Engineer: The target is a ribosomal subunit interface protein from Saccharophagus degradans, possibly just one domain of it: MIVSIAFRDSAEDAALRYTVAAECMSFARVNDTITRIEVAFRQSDIAPTQIAHCHIAIYLSNQTKVDCSAQHCSEEAAFYLAVEYALNKLFRLQTVKKRTRNGVKSLA

The starting binder is a nanobody of 113 residues: DVQLQASGGGSVQAGGSLRLSCVASQNLYPFKSIGWYRQVPGSQRERVALILLRIIDYAGSVEGRFTISRDNAKNSIYLQMNNLKPEDSAVYYCRAIAGQIYWGQGTQVTVSS

Predicted starting complex, target first:
Amino acid sequence: MIVSIAFRDSAEDAALRYTVAAECMSFARVNDTITRIEVAFRQSDIAPTQIAHCHIAIYLSNQTKVDCSAQHCSEEAAFYLAVEYALNKLFRLQTVKKRTRNGVKSLA
Amino acid sequence: DVQLQASGGGSVQAGGSLRLSCVASQNLYPFKSIGWYRQVPGSQRERVALILLRIIDYAGSVEGRFTISRDNAKNSIYLQMNNLKPEDSAVYYCRAIAGQIYWGQGTQVTVSS
Repeated sequence: MIVSIAFRDSAEDAALRYTVAAECMSFARVNDTITRIEVAFRQSDIAPTQIAHCHIAIYLSNQTKVDCSAQHCSEEAAFYLAVEYALNKLFRLQTVKKRTRNGVKSLA
Repeated sequence: DVQLQASGGGSVQAGGSLRLSCVASQNLYPFKSIGWYRQVPGSQRERVALILLRIIDYAGSVEGRFTISRDNAKNSIYLQMNNLKPEDSAVYYCRAIAGQIYWGQGTQVTVSS
């Protein structure tokens, strides 16, 4: 399992990097279909507030990819909110996959 | 494994208050994200209030009316809901993340106009 973390428009934050890596490894511990997780941080220049942006991509062994983005007042909060969104998408994808094995079916 | 027990739901008139409680079967230290979701029949569960390590996050529809808090000694989190509206009627779920997702059983909140 591979984790990559990028700070694209902000200074490197070693403490945050460790936190993000640890959380990603925890997801992989309970879901062995996860092969790679990519996390990217950006800082928005939308005035008047500083807004942190986090993008997370989760890659599965079956070549499926889940992408989510979130914004919050800090990079740490944006990361955890992005995790919430990504886990919800992953849950829906896996549920739909089980239900559509023999045909087209969607979960509304 | 971890169990979450939600309680405190009930019926109340619009403008009223309720306090929800969620008790975990273990201490809260492992949970990096813990809080409340709600669901109206026929809809997806929606975020209400989360404690994200040091940051509290509220959905816009409840900000200023709801307050989330935690009591680590009692392994509990709380949702104080003030100025309740009929739109707040839903089943409220406690949710925690520590390597995996844990859901509590829901507690019904009904707000009559």

Where is the site?

Analyst: It is mostly helical, covering target residues from Glu23 to Val30 and from Glu76 to Phe91, plus His72 on a strand. Numbering is sequential along each chain, with no antibody scheme. The structures are predictions, and every outcome is computed from them rather than measured. The starting nanobody, which has no reliable pose, is our first reference.

Engineer: Weaker or stronger: the binder with I101E, in CDR3?

Analyst: Stronger, as predicted, so it becomes the reference. A credible pose appears, with binder Glu101 against target Phe91. Glutamate's methylenes can rest on a ring while its charge stays in water, though this contact hardly explains the advantage over isoleucine.

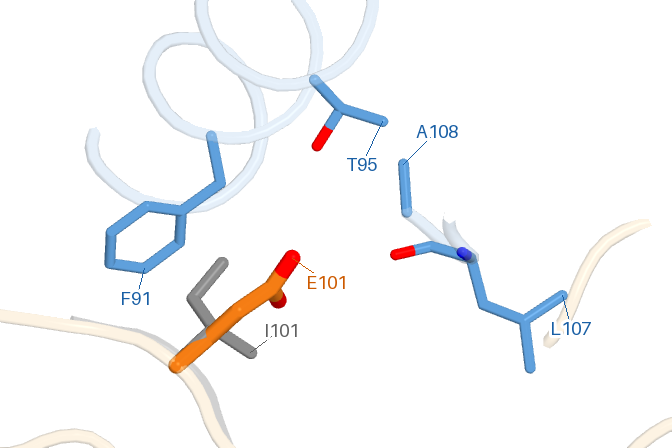
I101E near target Phe91 and Thr95, with the old side chain gray, the new one orange and target residues blue. In every panel, a dashed line is a polar contact in that particular model; the description keeps to bonds found in a majority of the models.

Engineer: Tighter or looser binding after D57L, in CDR2?

Analyst: Far looser in the prediction, with no dependable pose. Binder Asp57 hydrogen-bonds to target His72 and touches Leu81. Leucine could offer a greasy contact, but its side chain cannot make that bond.

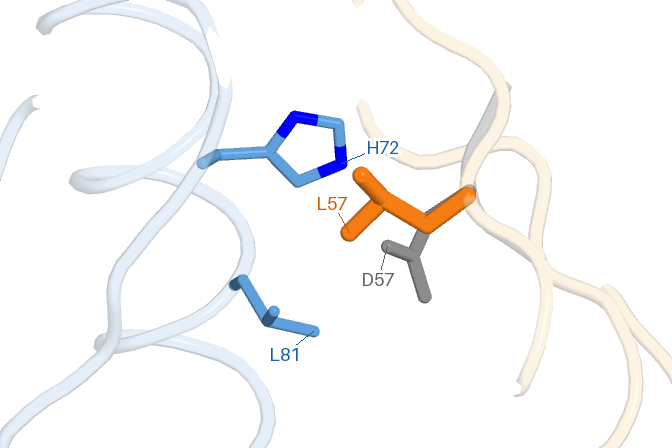
D57L overlaid on the reference pose, beside target His72 and Leu81.

Engineer: Tell me what D57A does to affinity for the target.

Analyst: Lowers predicted affinity sharply, and the pose is again uncertain. Alanine is too small to crowd anything, so losing the carboxylate that meets target His72 seems a likelier cause than bulk.

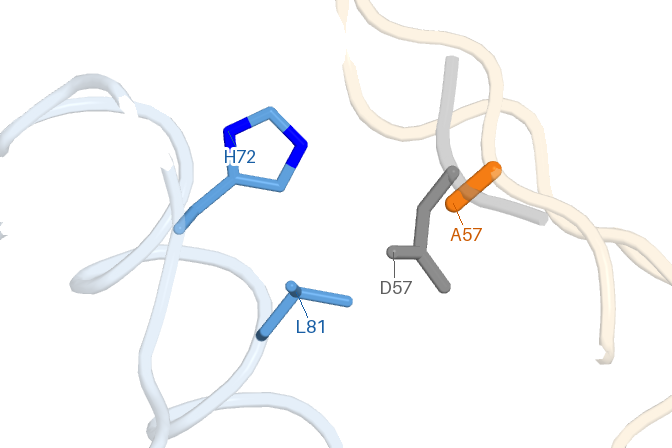
D57A beside target His72 and Leu81.

Engineer: Weaker or stronger with L50F/L52I, both in CDR2?

Analyst: Much weaker, by prediction, with no trustworthy placement. In the reference, binder Leu50 lies against target Glu84, and Leu52 against Tyr80 and Leu81. A ring or a branch near the backbone may fit this helix poorly, but the round cannot separate the two.

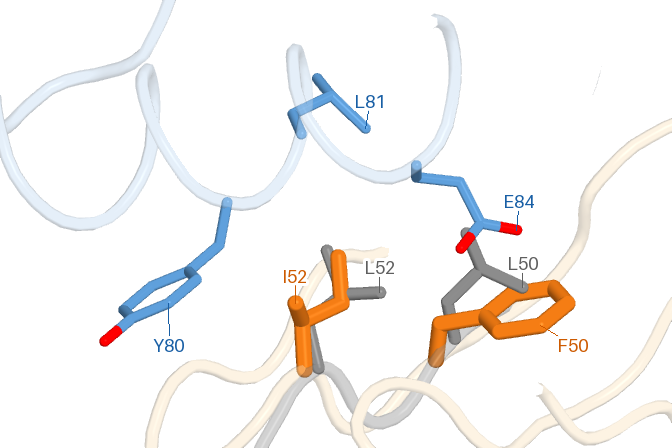
L50F/L52I with target Tyr80, Leu81 and Glu84.

Engineer: Tighter or looser after L52F alone?

Analyst: The modelled binding is far looser, and the pose becomes doubtful. Phenylalanine is hydrophobic like leucine, so the space beside target Tyr80 and Leu81 probably cannot accommodate a rigid ring.

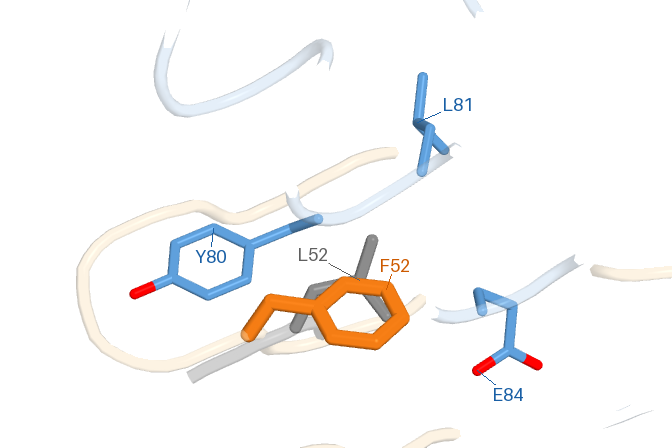
L52F with target Tyr80, Leu81 and Glu84.

Engineer: What does Q100G, in CDR3, do to affinity?

Analyst: Lowers it greatly in the model, leaving no convincing pose. Binder Gln100 only grazes target Phe91, so contacts don't explain the drop. Glycine may make the loop too flexible.

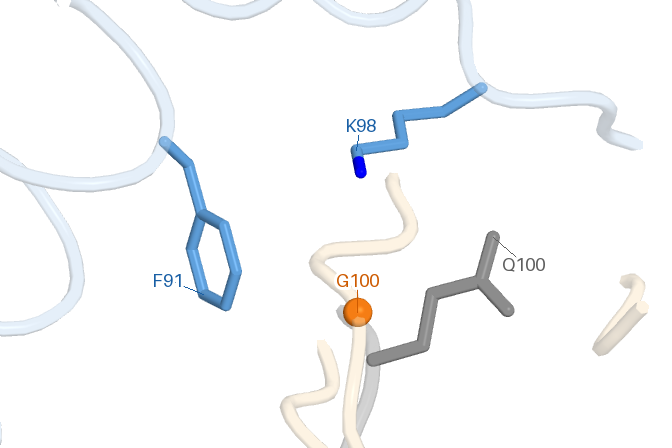
Q100G near target Phe91 and Lys98.

Engineer: Weaker or stronger: the binder with L50R, in CDR2?

Analyst: Predicted to be far weaker, without a settled pose. Arginine could in principle pair with target Glu84, which binder Leu50 rests against. But binder Arg95 already does, and another long, charged side chain may crowd the spot.

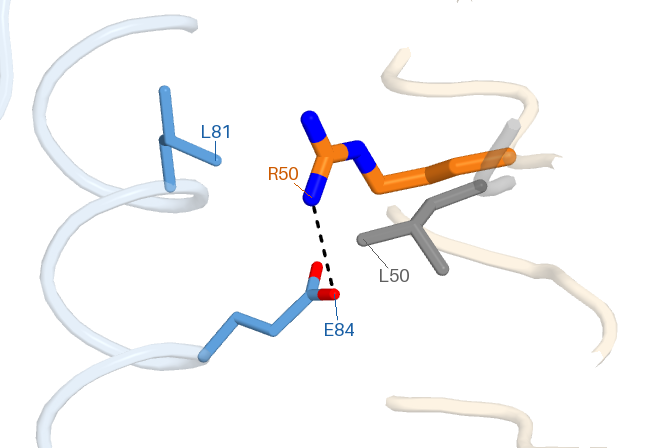
L50R beside target Leu81 and Glu84.

Engineer: Tighter or looser after R54H/G99K, in CDR2 and CDR3?

Analyst: Much looser, the prediction says, and the docking is unreliable. Binder Arg54 forms a salt bridge with target Glu76, which a shorter, mostly neutral histidine would struggle to keep. Binder Gly99 just brushes target Val30 and Phe91, where lysine adds bulk and charge. Either change could be responsible.

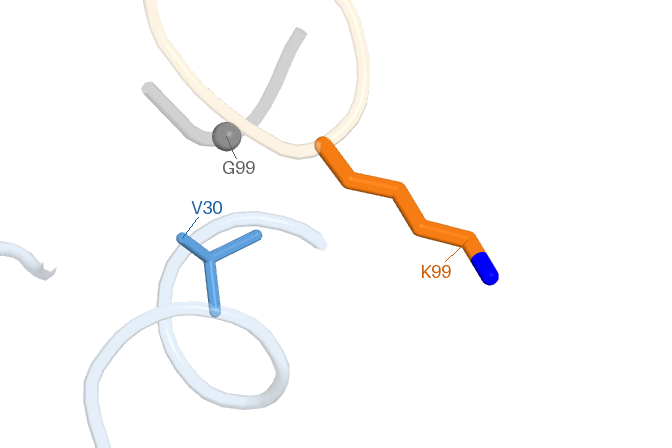
G99K near target Val30.

Engineer: Tell me what L52R/R54V, in CDR2, does to affinity.

Analyst: Lowers the computed affinity steeply, with no firm pose. Arginine brings charge to the nonpolar contact with target Tyr80 and Leu81, while valine cannot bridge to Glu76. Both are plausible costs, and neither is isolated.

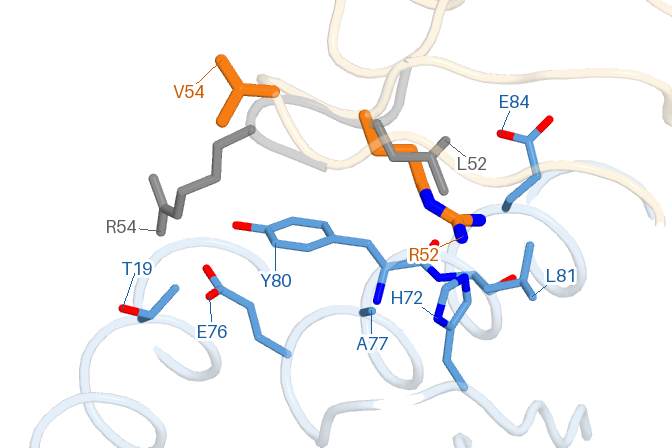
L52R/R54V overlaid on the reference pose, with target Glu76, Tyr80 and Leu81.

Engineer: Weaker or stronger with E101N, in CDR3?

Analyst: Far weaker, as modelled, and the pose loses its support. Asparagine is shorter and neutral. Since isoleucine also gives no clear pose, glutamate's reach or charge may matter, although its only evident partner is target Phe91.

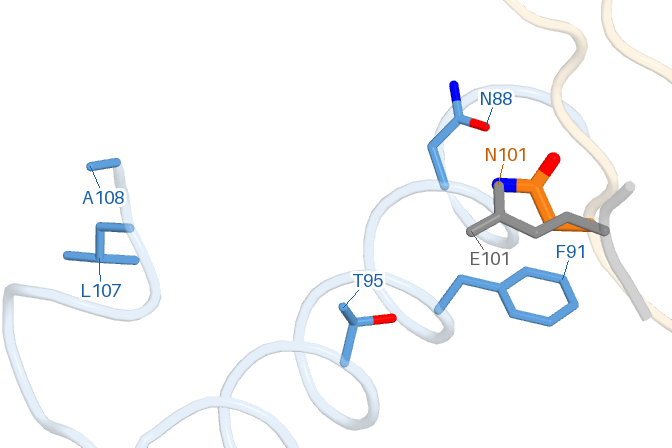
E101N near target Asn88 and Phe91.

Engineer: Tighter or looser binding after R95Y, in CDR3?

Analyst: Expected to be far looser, with placement uncertain. Binder Arg95 makes a salt bridge with target Glu84 and a hydrogen bond to Asn88. Tyrosine's rigid, uncharged ring is unlikely to serve both.

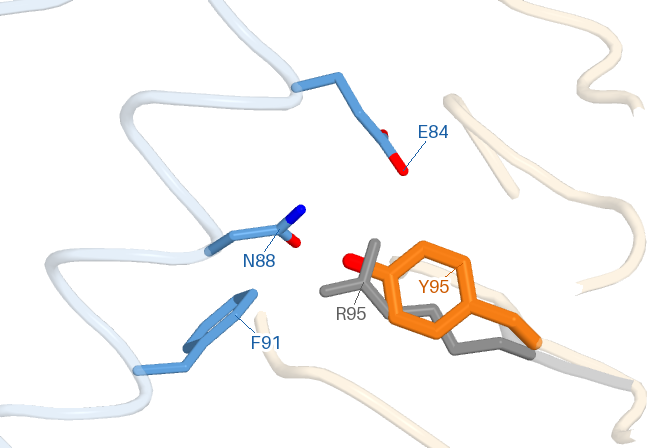
R95Y overlaid on the reference pose, with target Glu84, Asn88 and Phe91.

Engineer: And what does R95Q do to affinity?

Analyst: Lowers it heavily in the prediction, again without a credible pose. Glutamine is flexible and can hydrogen-bond, so polarity alone seems insufficient. Arginine's charge and reach toward target Glu84 probably count.

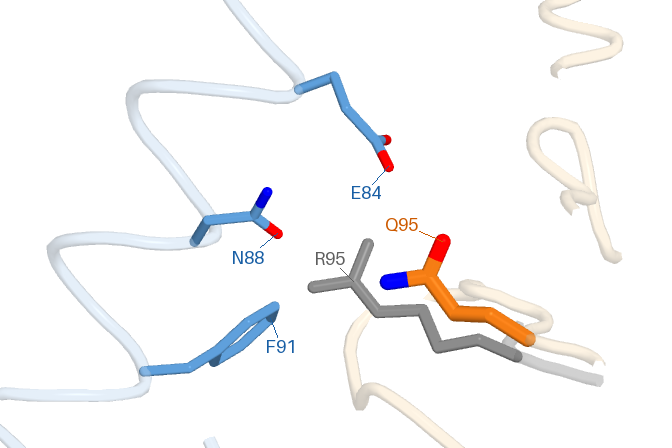
R95Q overlaid on the reference pose, with target Glu84, Asn88 and Phe91.

Engineer: Weaker or stronger: the binder with D57K, in CDR2?

Analyst: Much weaker in the model, with no dependable pose. Lysine reverses the charge facing target His72 and cannot accept a hydrogen bond. Together with leucine and alanine, that suggests a need for a short, acidic acceptor.

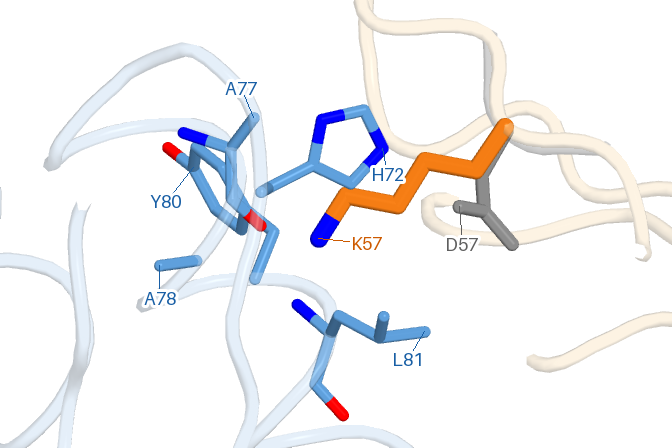
D57K overlaid on the reference pose, beside target His72 and Leu81.

Engineer: Tighter or looser after K32R, in CDR1?

Analyst: Tighter, by prediction, and it joins I101E in the reference. Binder Lys32 has a salt bridge with target Glu23. Arginine keeps it, adds a hydrogen bond to Ser26 and lies against Phe27. Its broad, flat guanidinium likely lets it engage several neighbours at once.

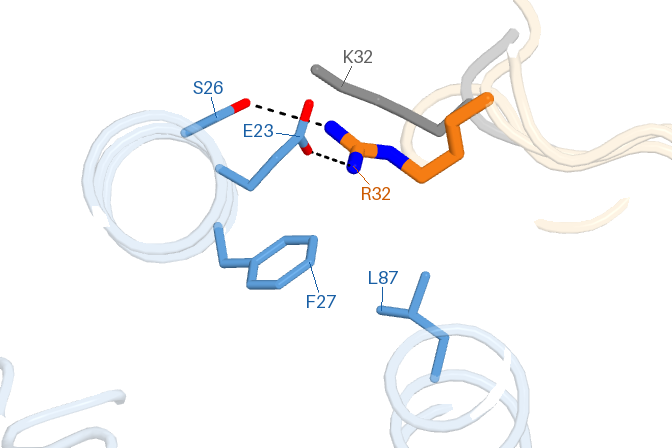
K32R with target Glu23, Ser26 and Phe27.

Engineer: Tell me what L52F/I55L, in CDR2, does to affinity.

Analyst: Lowers predicted affinity a great deal, and no reliable pose remains. Binder Leu52 now touches target Tyr80, Leu81 and Glu84, while Ile55 sits against Ala77 and Tyr80. L52F alone does similar damage to the previous reference, so this says little about I55L.

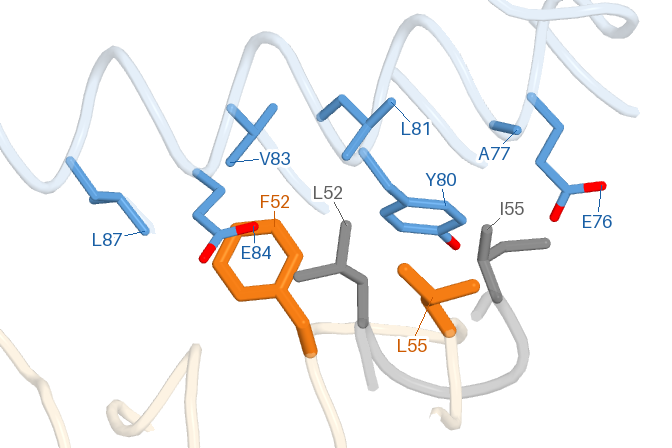
L52F/I55L with target Ala77, Tyr80, Leu81 and Glu84.

Engineer: Weaker or stronger with L52M/L53K, both in CDR2?

Analyst: Stronger, as computed, and both changes are kept. Binder Met52 retains leucine's contacts with target Tyr80 and Leu81 but gives up Glu84. Its flexible, unbranched chain may fit where a ring does not. Binder Lys53 rests on target Tyr80 as leucine does, and adds a salt bridge with Glu23. Binder Ile55 also gains contact with target Glu76. The bridge is an appealing explanation, but neither change is tested alone.

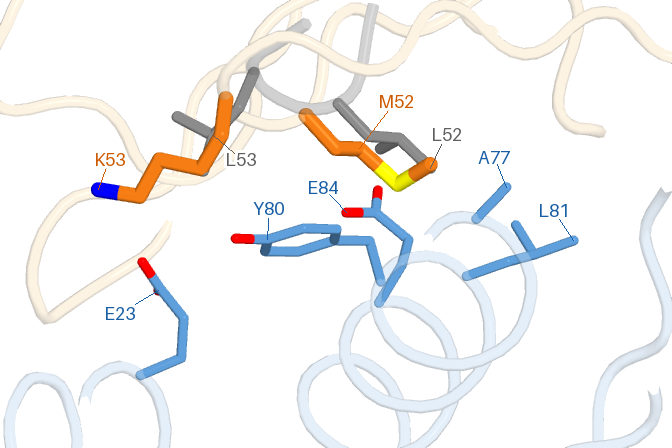
L52M/L53K with target Glu23, Tyr80 and Leu81.

Engineer: Which design comes out best overall?

Analyst: The one carrying K32R/L52M/L53K/I101E: DVQLQASGGGSVQAGGSLRLSCVASQNLYPFRSIGWYRQVPGSQRERVALIMKRIIDYAGSVEGRFTISRDNAKNSIYLQMNNLKPEDSAVYYCRAIAGQEYWGQGTQVTVSS

It is predicted to bind far better than the start, though confidence in its interface is only moderate.

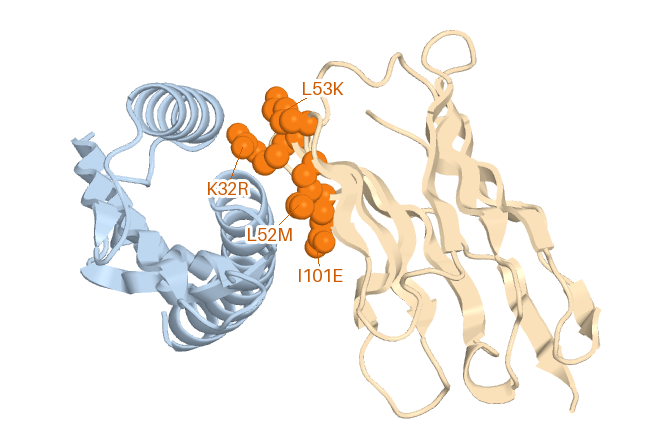
The whole final complex, target pale blue and binder pale orange, with side chains that differ from the start as orange spheres.

Engineer: So what does this target want from a binder?

Analyst: The predictions favor long, positive side chains facing its glutamates. Binder Arg32 and Lys53 pair with target Glu23, binder Arg54 with target Glu76, and binder Arg95 with target Glu84, also reaching Asn88. Target His72 is best met by aspartate at binder position 57.

Among these polar contacts, they favor aliphatic packing along the helix: binder Leu50 on target Glu84, binder Met52 and Ile55 around target Tyr80, and binder Ile97 on target Leu87 and Phe91. Beside that Phe91, glutamate is the preferred residue tried at binder position 101. Binder Ser33 and the framework's Tyr37 and Arg47 add hydrogen bonds to target Glu84, Asn88 and Tyr85, though no round tests them.

They argue against a ring at binder position 52, arginine at 50, glycine at 100, and giving up Asp57, Arg95 or Glu101. Losing Arg54 also looks risky, but that evidence comes only from paired changes.